Engineer: The target is a DUF1203 domain-containing protein from Pseudomonadota: MTALKVIAMPTSEARAYQRGEVDANGRVPEKEASTGPGNPCRHCLQTIEAGAEKLVLAYRPFHDLQPYAELGPIFLHGRECDRHDETAGFPSMFSRWGTVMVRGYGTDNRIQYQCARHVPVDELESQCIEMLNDPNVAYLHVRTSQYNCYQCRVERA

The starting design is an 89-residue minibinder: GEELRRRVARFIEEHPEEFYERLAELMEKKYKGSSVMKEVNTLLQDVKEAVGKISPEKLAKEIEEFGEHLERLGESYEAFEKILEKVIS

In silico complex, binder last:
Amino acid sequence: MTALKVIAMPTSEARAYQRGEVDANGRVPEKEASTGPGNPCRHCLQTIEAGAEKLVLAYRPFHDLQPYAELGPIFLHGRECDRHDETAGFPSMFSRWGTVMVRGYGTDNRIQYQCARHVPVDELESQCIEMLNDPNVAYLHVRTSQYNCYQCRVERA
Amino acid sequence: GEELRRRVARFIEEHPEEFYERLAELMEKKYKGSSVMKEVNTLLQDVKEAVGKISPEKLAKEIEEFGEHLERLGESYEAFEKILEKVIS
């Protein structure tokens, strides 16, 4: 039982891309074979296994278009996969990454700069709990440190 | 909750085409013109493609998660639950 919800891409969005609907740049997702490590799926939050089809697409993990609504590339399984269980904690694949970037946001979907930092993976849960104790922080985004790729949303449980 | 999810799954199993038709009608009526209509349309297309093809339990769980998604976007979870109750009544 975790104090956090680790929230992956909604299933209806993932299936839309898997059916070939256009991404945030108006492009059909590109299809490639995964090379395994370094290819995380944003729906199931697991590595896309080597040889499996991956989708490469532009994703904006924000509802409203405003200056802080960052758009960037992500990967998704080409085949259907089960959404990450938001009560299961952070996905095990994060343990290989060393550090991640965490960004806090308010209810206005703008960055809360007091909660924007690189976090060692073995401190990720405790630091996310601390950041979410700030009443101005409505949610967090986890991104890779090196490439700044969006991974998941984190909320208080 | 789990009780509603089970009832939704049972209705999907027994009445897959009727489930989609009722869901589409009531969701469109409730959310027409709202800021979340794009998300609603994405769900409705997913359900249209999935009903009769994907296990009713899996689809009902995904519909429940959509209610949580709407709540994260500022909509009422209770209003969404009432729609589901009407669909399966």

How does it sit?

Analyst: Every structure and outcome here is computed, and none rests on a binding measurement. Binder helix 3 lies against target S12, R15 and R19, while binder S35, E39 and L73 surround target H63. Helix 4 covers target I7, P10 and T11 and forms salt bridges with target R15, D82, R83, E86 and E155.

Engineer: Taking that as the parent, what does F66L do? Binder F66, in helix 4, grazes target S12.

Analyst: It is predicted to be neutral, so the parent stays. L66 makes no lasting contact, while binder L43 settles against target S12. The ring seems to contribute little.

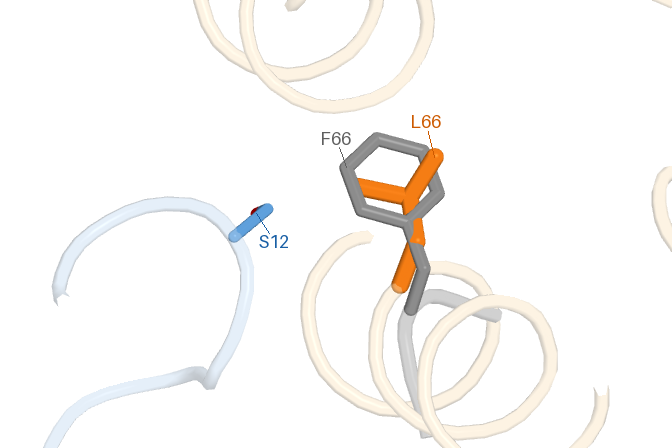
F66L near target S12, with the old side chain gray, the new one orange and target residues blue. In every panel, a dashed line is a polar contact in that particular model; some don't hold up in repeat predictions, and the text doesn't count them.

Engineer: And E39D/I54E/E65S? E39 in helix 3 hydrogen-bonds to target H63, loop residue I54 brushes target R15 and E80, and E65 in helix 4 salt-bridges target R83.

Analyst: The modelled interaction gets weaker, and the mutant cannot be placed reliably. Aspartate shortens the reach and serine removes a charge, but their effects cannot be separated from I54E.

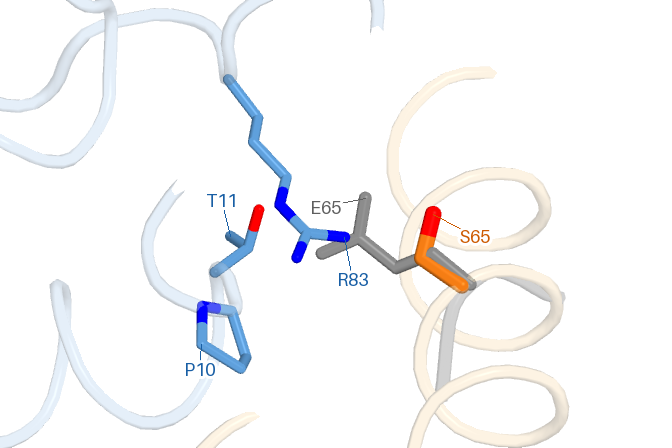
E65S overlaid on the parent's pose, with target P10, T11 and R83.

Engineer: What about Q45I/E49R/E65G? In helix 3, Q45 skims target R19 and E21, and E49 rests on target R19. E65 pairs with target R83.

Analyst: This is expected to be a weaker binder, with uncertain placement. Arginine may repel target R19, while glycine gives up the salt bridge and may loosen the helix.

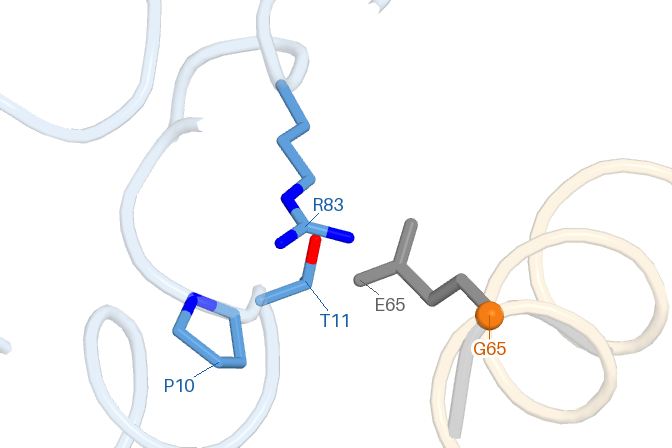
E65G overlaid on the parent's pose, with target P10, T11 and R83.

Engineer: And S35T/D46Y/L73I? Loop residue S35 hydrogen-bonds through its backbone to target H63, which L73 in helix 4 also touches. D46 in helix 3 contacts target S12 and salt-bridges target R15 and R19.

Analyst: The modelled interaction gets much stronger, and this becomes the parent. Y46 lies across target T11, S12 and R15, while T35 and I73 keep the histidine contacts. Target R19 gains packing from binder Q45 and a salt bridge from E49. Binder E62 trades its bridge to target R15 for a hydrogen bond to target T11, and binder R72 loses its bridge to target E86. The ring's broad surface plausibly outweighs the lost charge pairs, though no mutant isolates it.

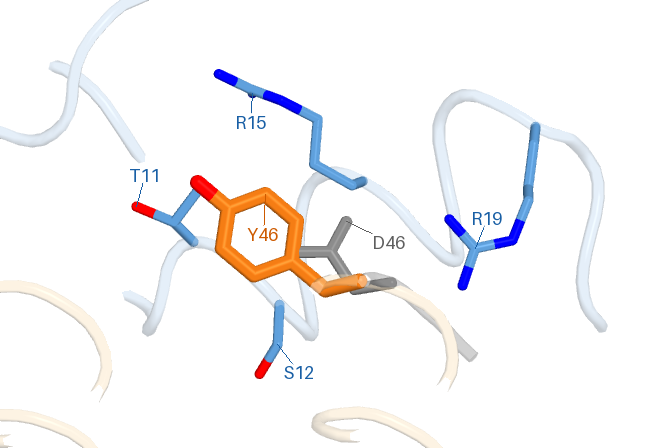
D46Y with target T11, S12, R15 and R19.

Engineer: How does T42S/K53Y/H69F fare? T42 in helix 3 sits against target S12, loop residue K53 grazes target E80, and H69 in helix 4 covers target P10.

Analyst: It is predicted to be strongly deleterious, with no dependable arrangement. Losing threonine's methyl or histidine's polar ring might spoil a close fit, but the tyrosine could also be responsible.

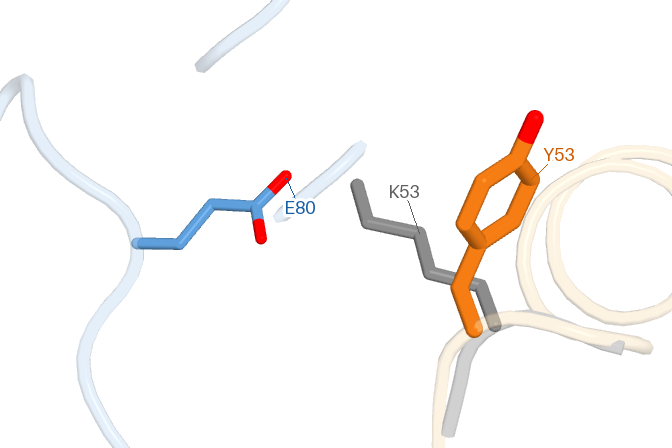
K53Y overlaid on the parent's pose, with target E80.

Engineer: And K53R/E65P/R72Y? K53 brushes target E80, and E65 pairs with target R83. R72 in helix 4 lies against target I7 and R153 and salt-bridges target E155.

Analyst: A far weaker binder is expected, and its position is unresolved. Proline probably disrupts helix 4, and neither it nor tyrosine can keep a salt bridge.

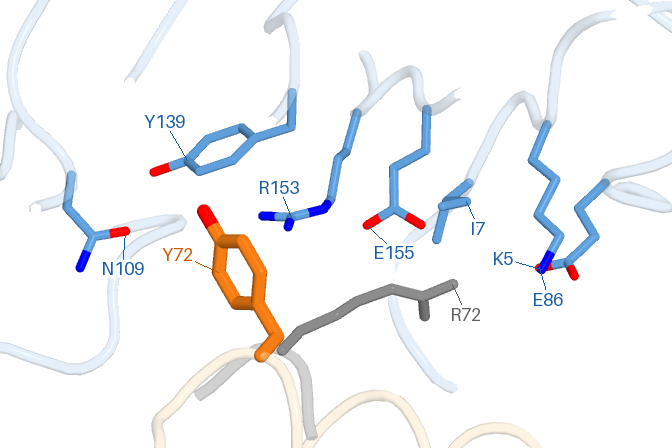
R72Y overlaid on the parent's pose, with target residues including I7, E86, R153 and E155.

Engineer: What of E71K? That helix 4 glutamate has no persistent target contact.

Analyst: The edit is predicted to be beneficial and is carried forward. K71 also stays off the target, but binder R72 regains its bridge to target E86, and binder E65 no longer sits close to that acid. Binder E62 loses its hydrogen bond to target T11. The benefit may come indirectly from local charge balance.

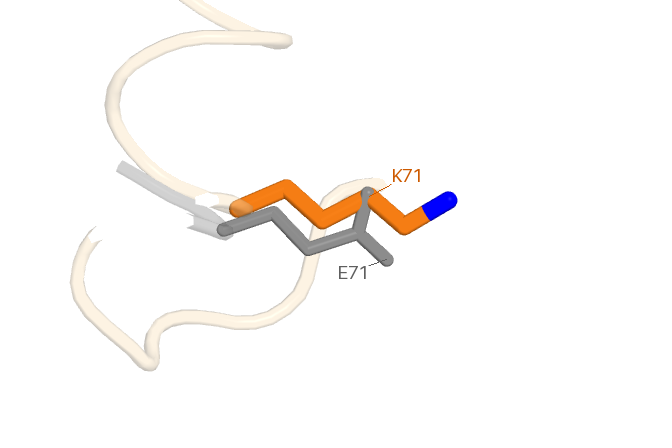
E71K, with no target residue close enough to draw.

Engineer: And Y46R/E62V? Y46 covers target T11, S12 and R15, and E62 in helix 4 touches target T11.

Analyst: The modelled interaction gets much weaker, leaving no trustworthy placement. Arginine would bring positive charge beside target R15 just as valine removes a nearby acid, which may explain it.

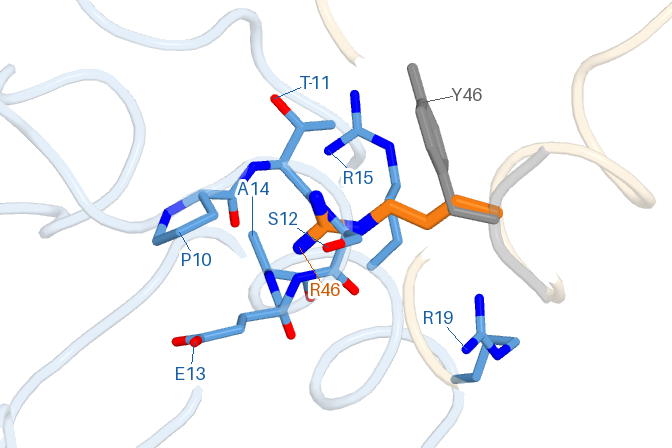
Y46R overlaid on the parent's pose, with target residues including T11, S12, R15 and R19.

Engineer: What about T42S/R72W? T42 touches target S12, and R72 bridges target E86 and E155.

Analyst: The pair is predicted to be strongly deleterious, and its contacts are uncertain. Tryptophan cannot pair with those acids, although T42S has now appeared in two poor mutants and may share the blame.

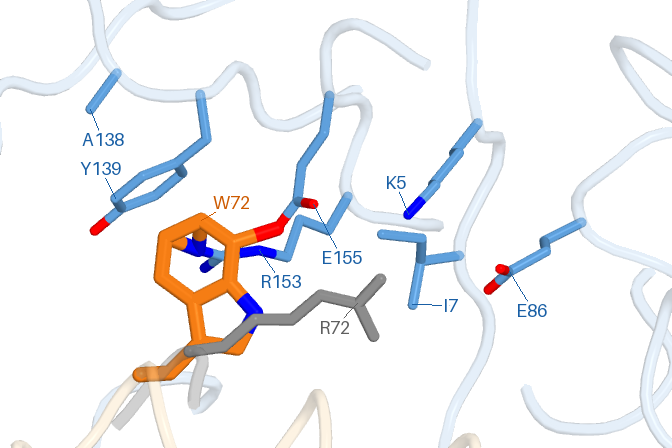
R72W with target residues including I7, E86, R153 and E155.

Engineer: And R6E/R10E/K30E? These sit in helices 1 and 2, without lasting target contacts.

Analyst: This mutant is expected to be a stronger binder and becomes the parent. The glutamates remain off the interface. Binder K53 gains a bridge to target E80, and E62 recovers its hydrogen bond to target T11, while E49 loses packing against target R19. Overall charge may matter, but the contacts offer no direct explanation.

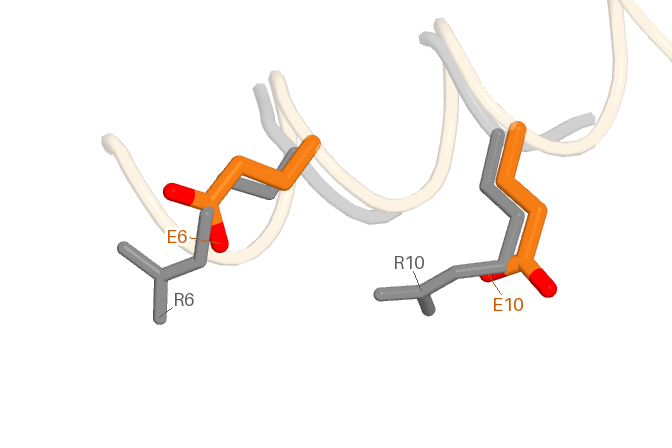
R6E and R10E, with no target residue close enough to draw.

Engineer: What does Q45Y do? Q45 leans on target R19.

Analyst: The modelled interaction is about unchanged, so the parent stays. Tyrosine leans on the same arginine, and binder K53 loses its bridge to target E80. A ring apparently adds little here.

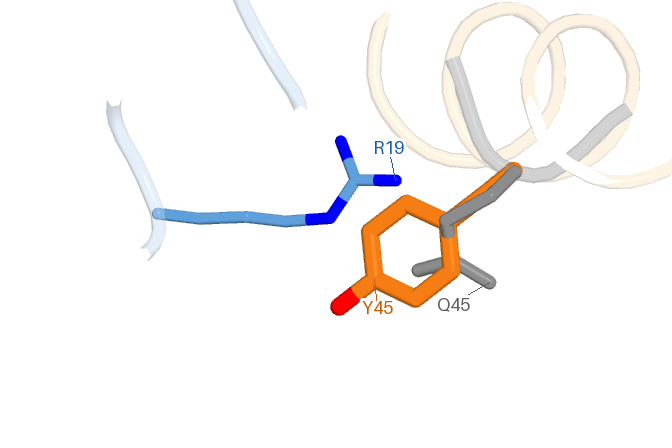
Q45Y with target R19.

Engineer: And V36A? This loop valine skims target H63.

Analyst: It is predicted to be neutral and is not kept. Alanine also skims the histidine. Binder T35 gains a hydrogen bond to it while K53 loses its bridge to target E80, changes that may offset each other.

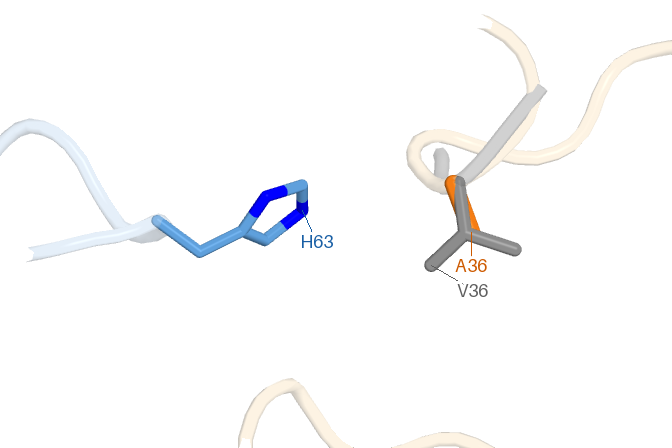
V36A with target H63.

Engineer: How about L43F/E49N, in helix 3? L43 grazes target S12, and E49 salt-bridges target R19.

Analyst: The modelled interaction gets stronger, making this the parent. F43 still only grazes the serine, and N49 hardly reaches the arginine. That bridge seems dispensable, but the contacts do not explain the gain.

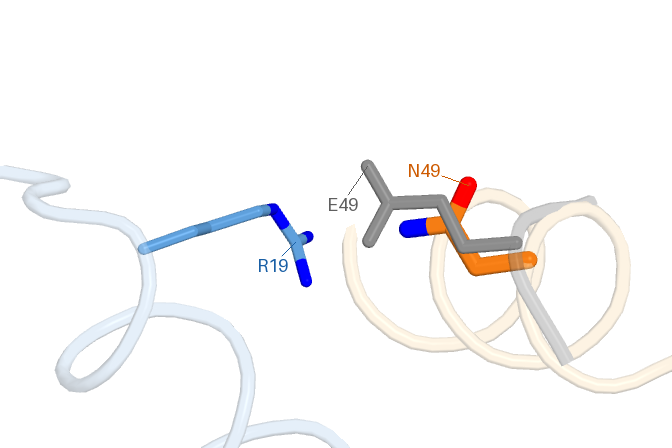
E49N with target R19.

Engineer: And I73Y? I73 rests against target H63.

Analyst: That is predicted to be deleterious. Tyrosine keeps the contact, so the cause is unclear. A smaller aliphatic side chain may simply fit better.

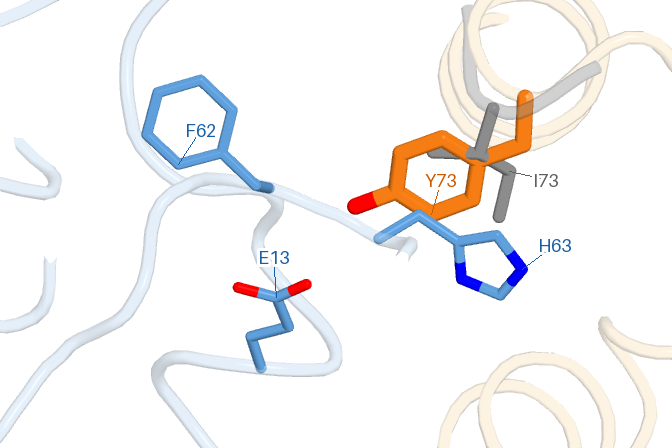
I73Y with target E13, F62 and H63.

Engineer: What about F43Y/K58N/E65K? F43 brushes target S12, K58 in helix 4 bridges target D82, and E65 bridges target R83.

Analyst: A much weaker binder is expected, with no reliable docking. Both charge pairs would be lost, and lysine may repel target R83.

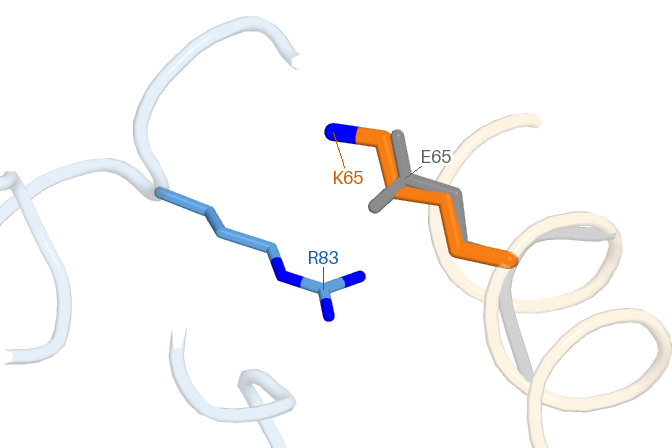
E65K overlaid on the parent's pose, with target R83.

Engineer: And F43W/K58E/F66W? Both phenylalanines lightly touch target S12, and K58 pairs with target D82.

Analyst: The modelled interaction gets far weaker. W43 presses on target S12 and W66 grazes it, but E58 holds no contact. Binder E62 leaves target T11, and binder E39 approaches the like-charged target E13. Charge reversal, added bulk or both may shift the helices.

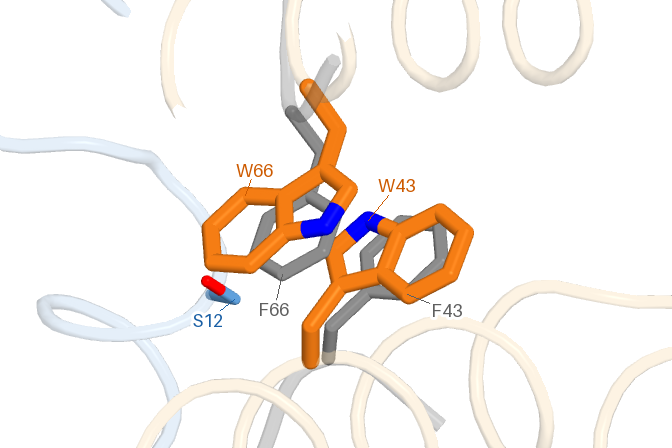
F43W and F66W with target S12.

Engineer: What does E39Q do? E39 hydrogen-bonds to target H63.

Analyst: It is expected to give a weaker binder. Glutamine keeps the hydrogen bond, suggesting that the negative charge itself helps. Aspartate appeared only in a combined mutant that also fared worse, so reach may matter too.

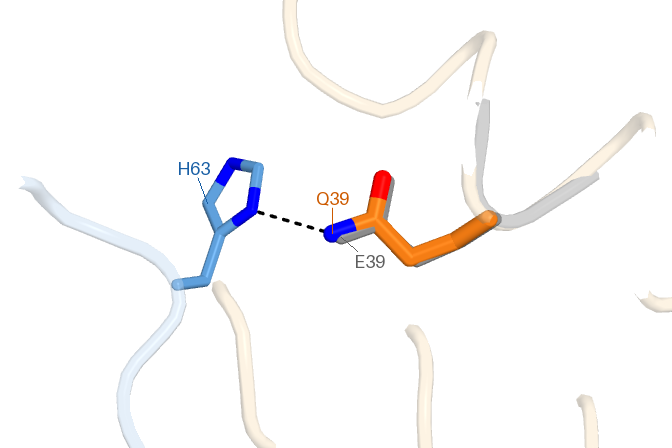
E39Q with target H63.

Engineer: And T35V/E65I? The T35 backbone bonds to target H63, and E65 pairs with target R83.

Analyst: This is predicted to be strongly deleterious, and the binder's position is uncertain. Valine could still make a backbone bond, so the lost salt bridge is the likelier cause. Every mutant replacing E65 fares worse, though each carries other edits.

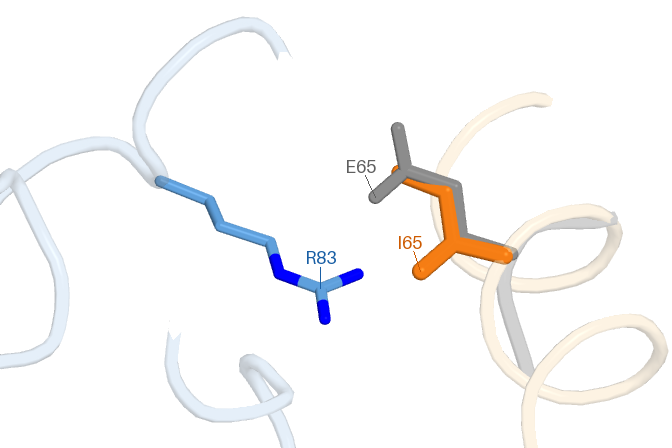
E65I overlaid on the parent's pose, with target R83.

Engineer: Which design comes out best overall?

Analyst: The one carrying R6E/R10E/K30E/S35T/L43F/D46Y/E49N/E71K/L73I. It has a confidently modelled interface and is expected to be a much stronger binder than the start.

Its sequence is: GEELRERVAEFIEEHPEEFYERLAELMEKEYKGSTVMKEVNTFLQYVKNAVGKISPEKLAKEIEEFGEHLKRIGESYEAFEKILEKVIS

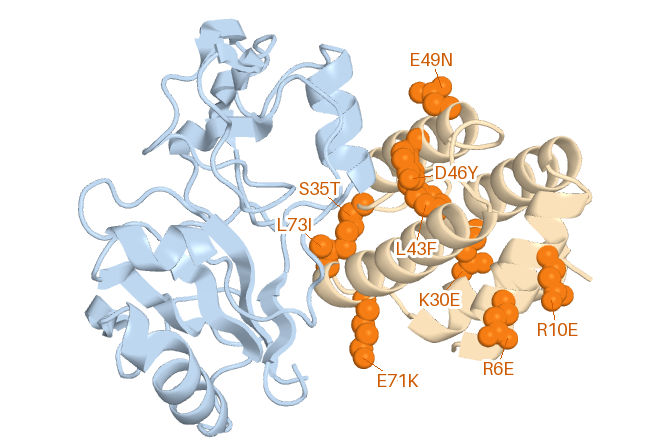
The final complex, with the target pale blue, the binder pale orange and side chains that differ from the start as orange spheres.

Engineer: So what does this target want from a binder?

Analyst: The predictions favor tyrosine at binder position 46, spread over target T11, S12 and R15 and flanked by binder T42 and E62, with H69 on target P10. Around target H63, they favor a backbone hydrogen bond from position 35, glutamate at 39 and an aliphatic residue at 73. Helix 4 does best with complementary charges: K58 for target D82, E65 for target R83, and R72 for target E86 and E155. Away from the interface, E71K and R6E/R10E/K30E are predicted to help, while positions 36, 45 and 66 each tolerate a substitution.

The predictions disfavor glutamine at 39 and tyrosine at 73, each seen alone. With less certainty, because the edits come in groups, they also disfavor removing or reversing those helix 4 charges, putting proline or glycine in that helix, placing arginine at 46, and crowding 43 and 66 with tryptophan.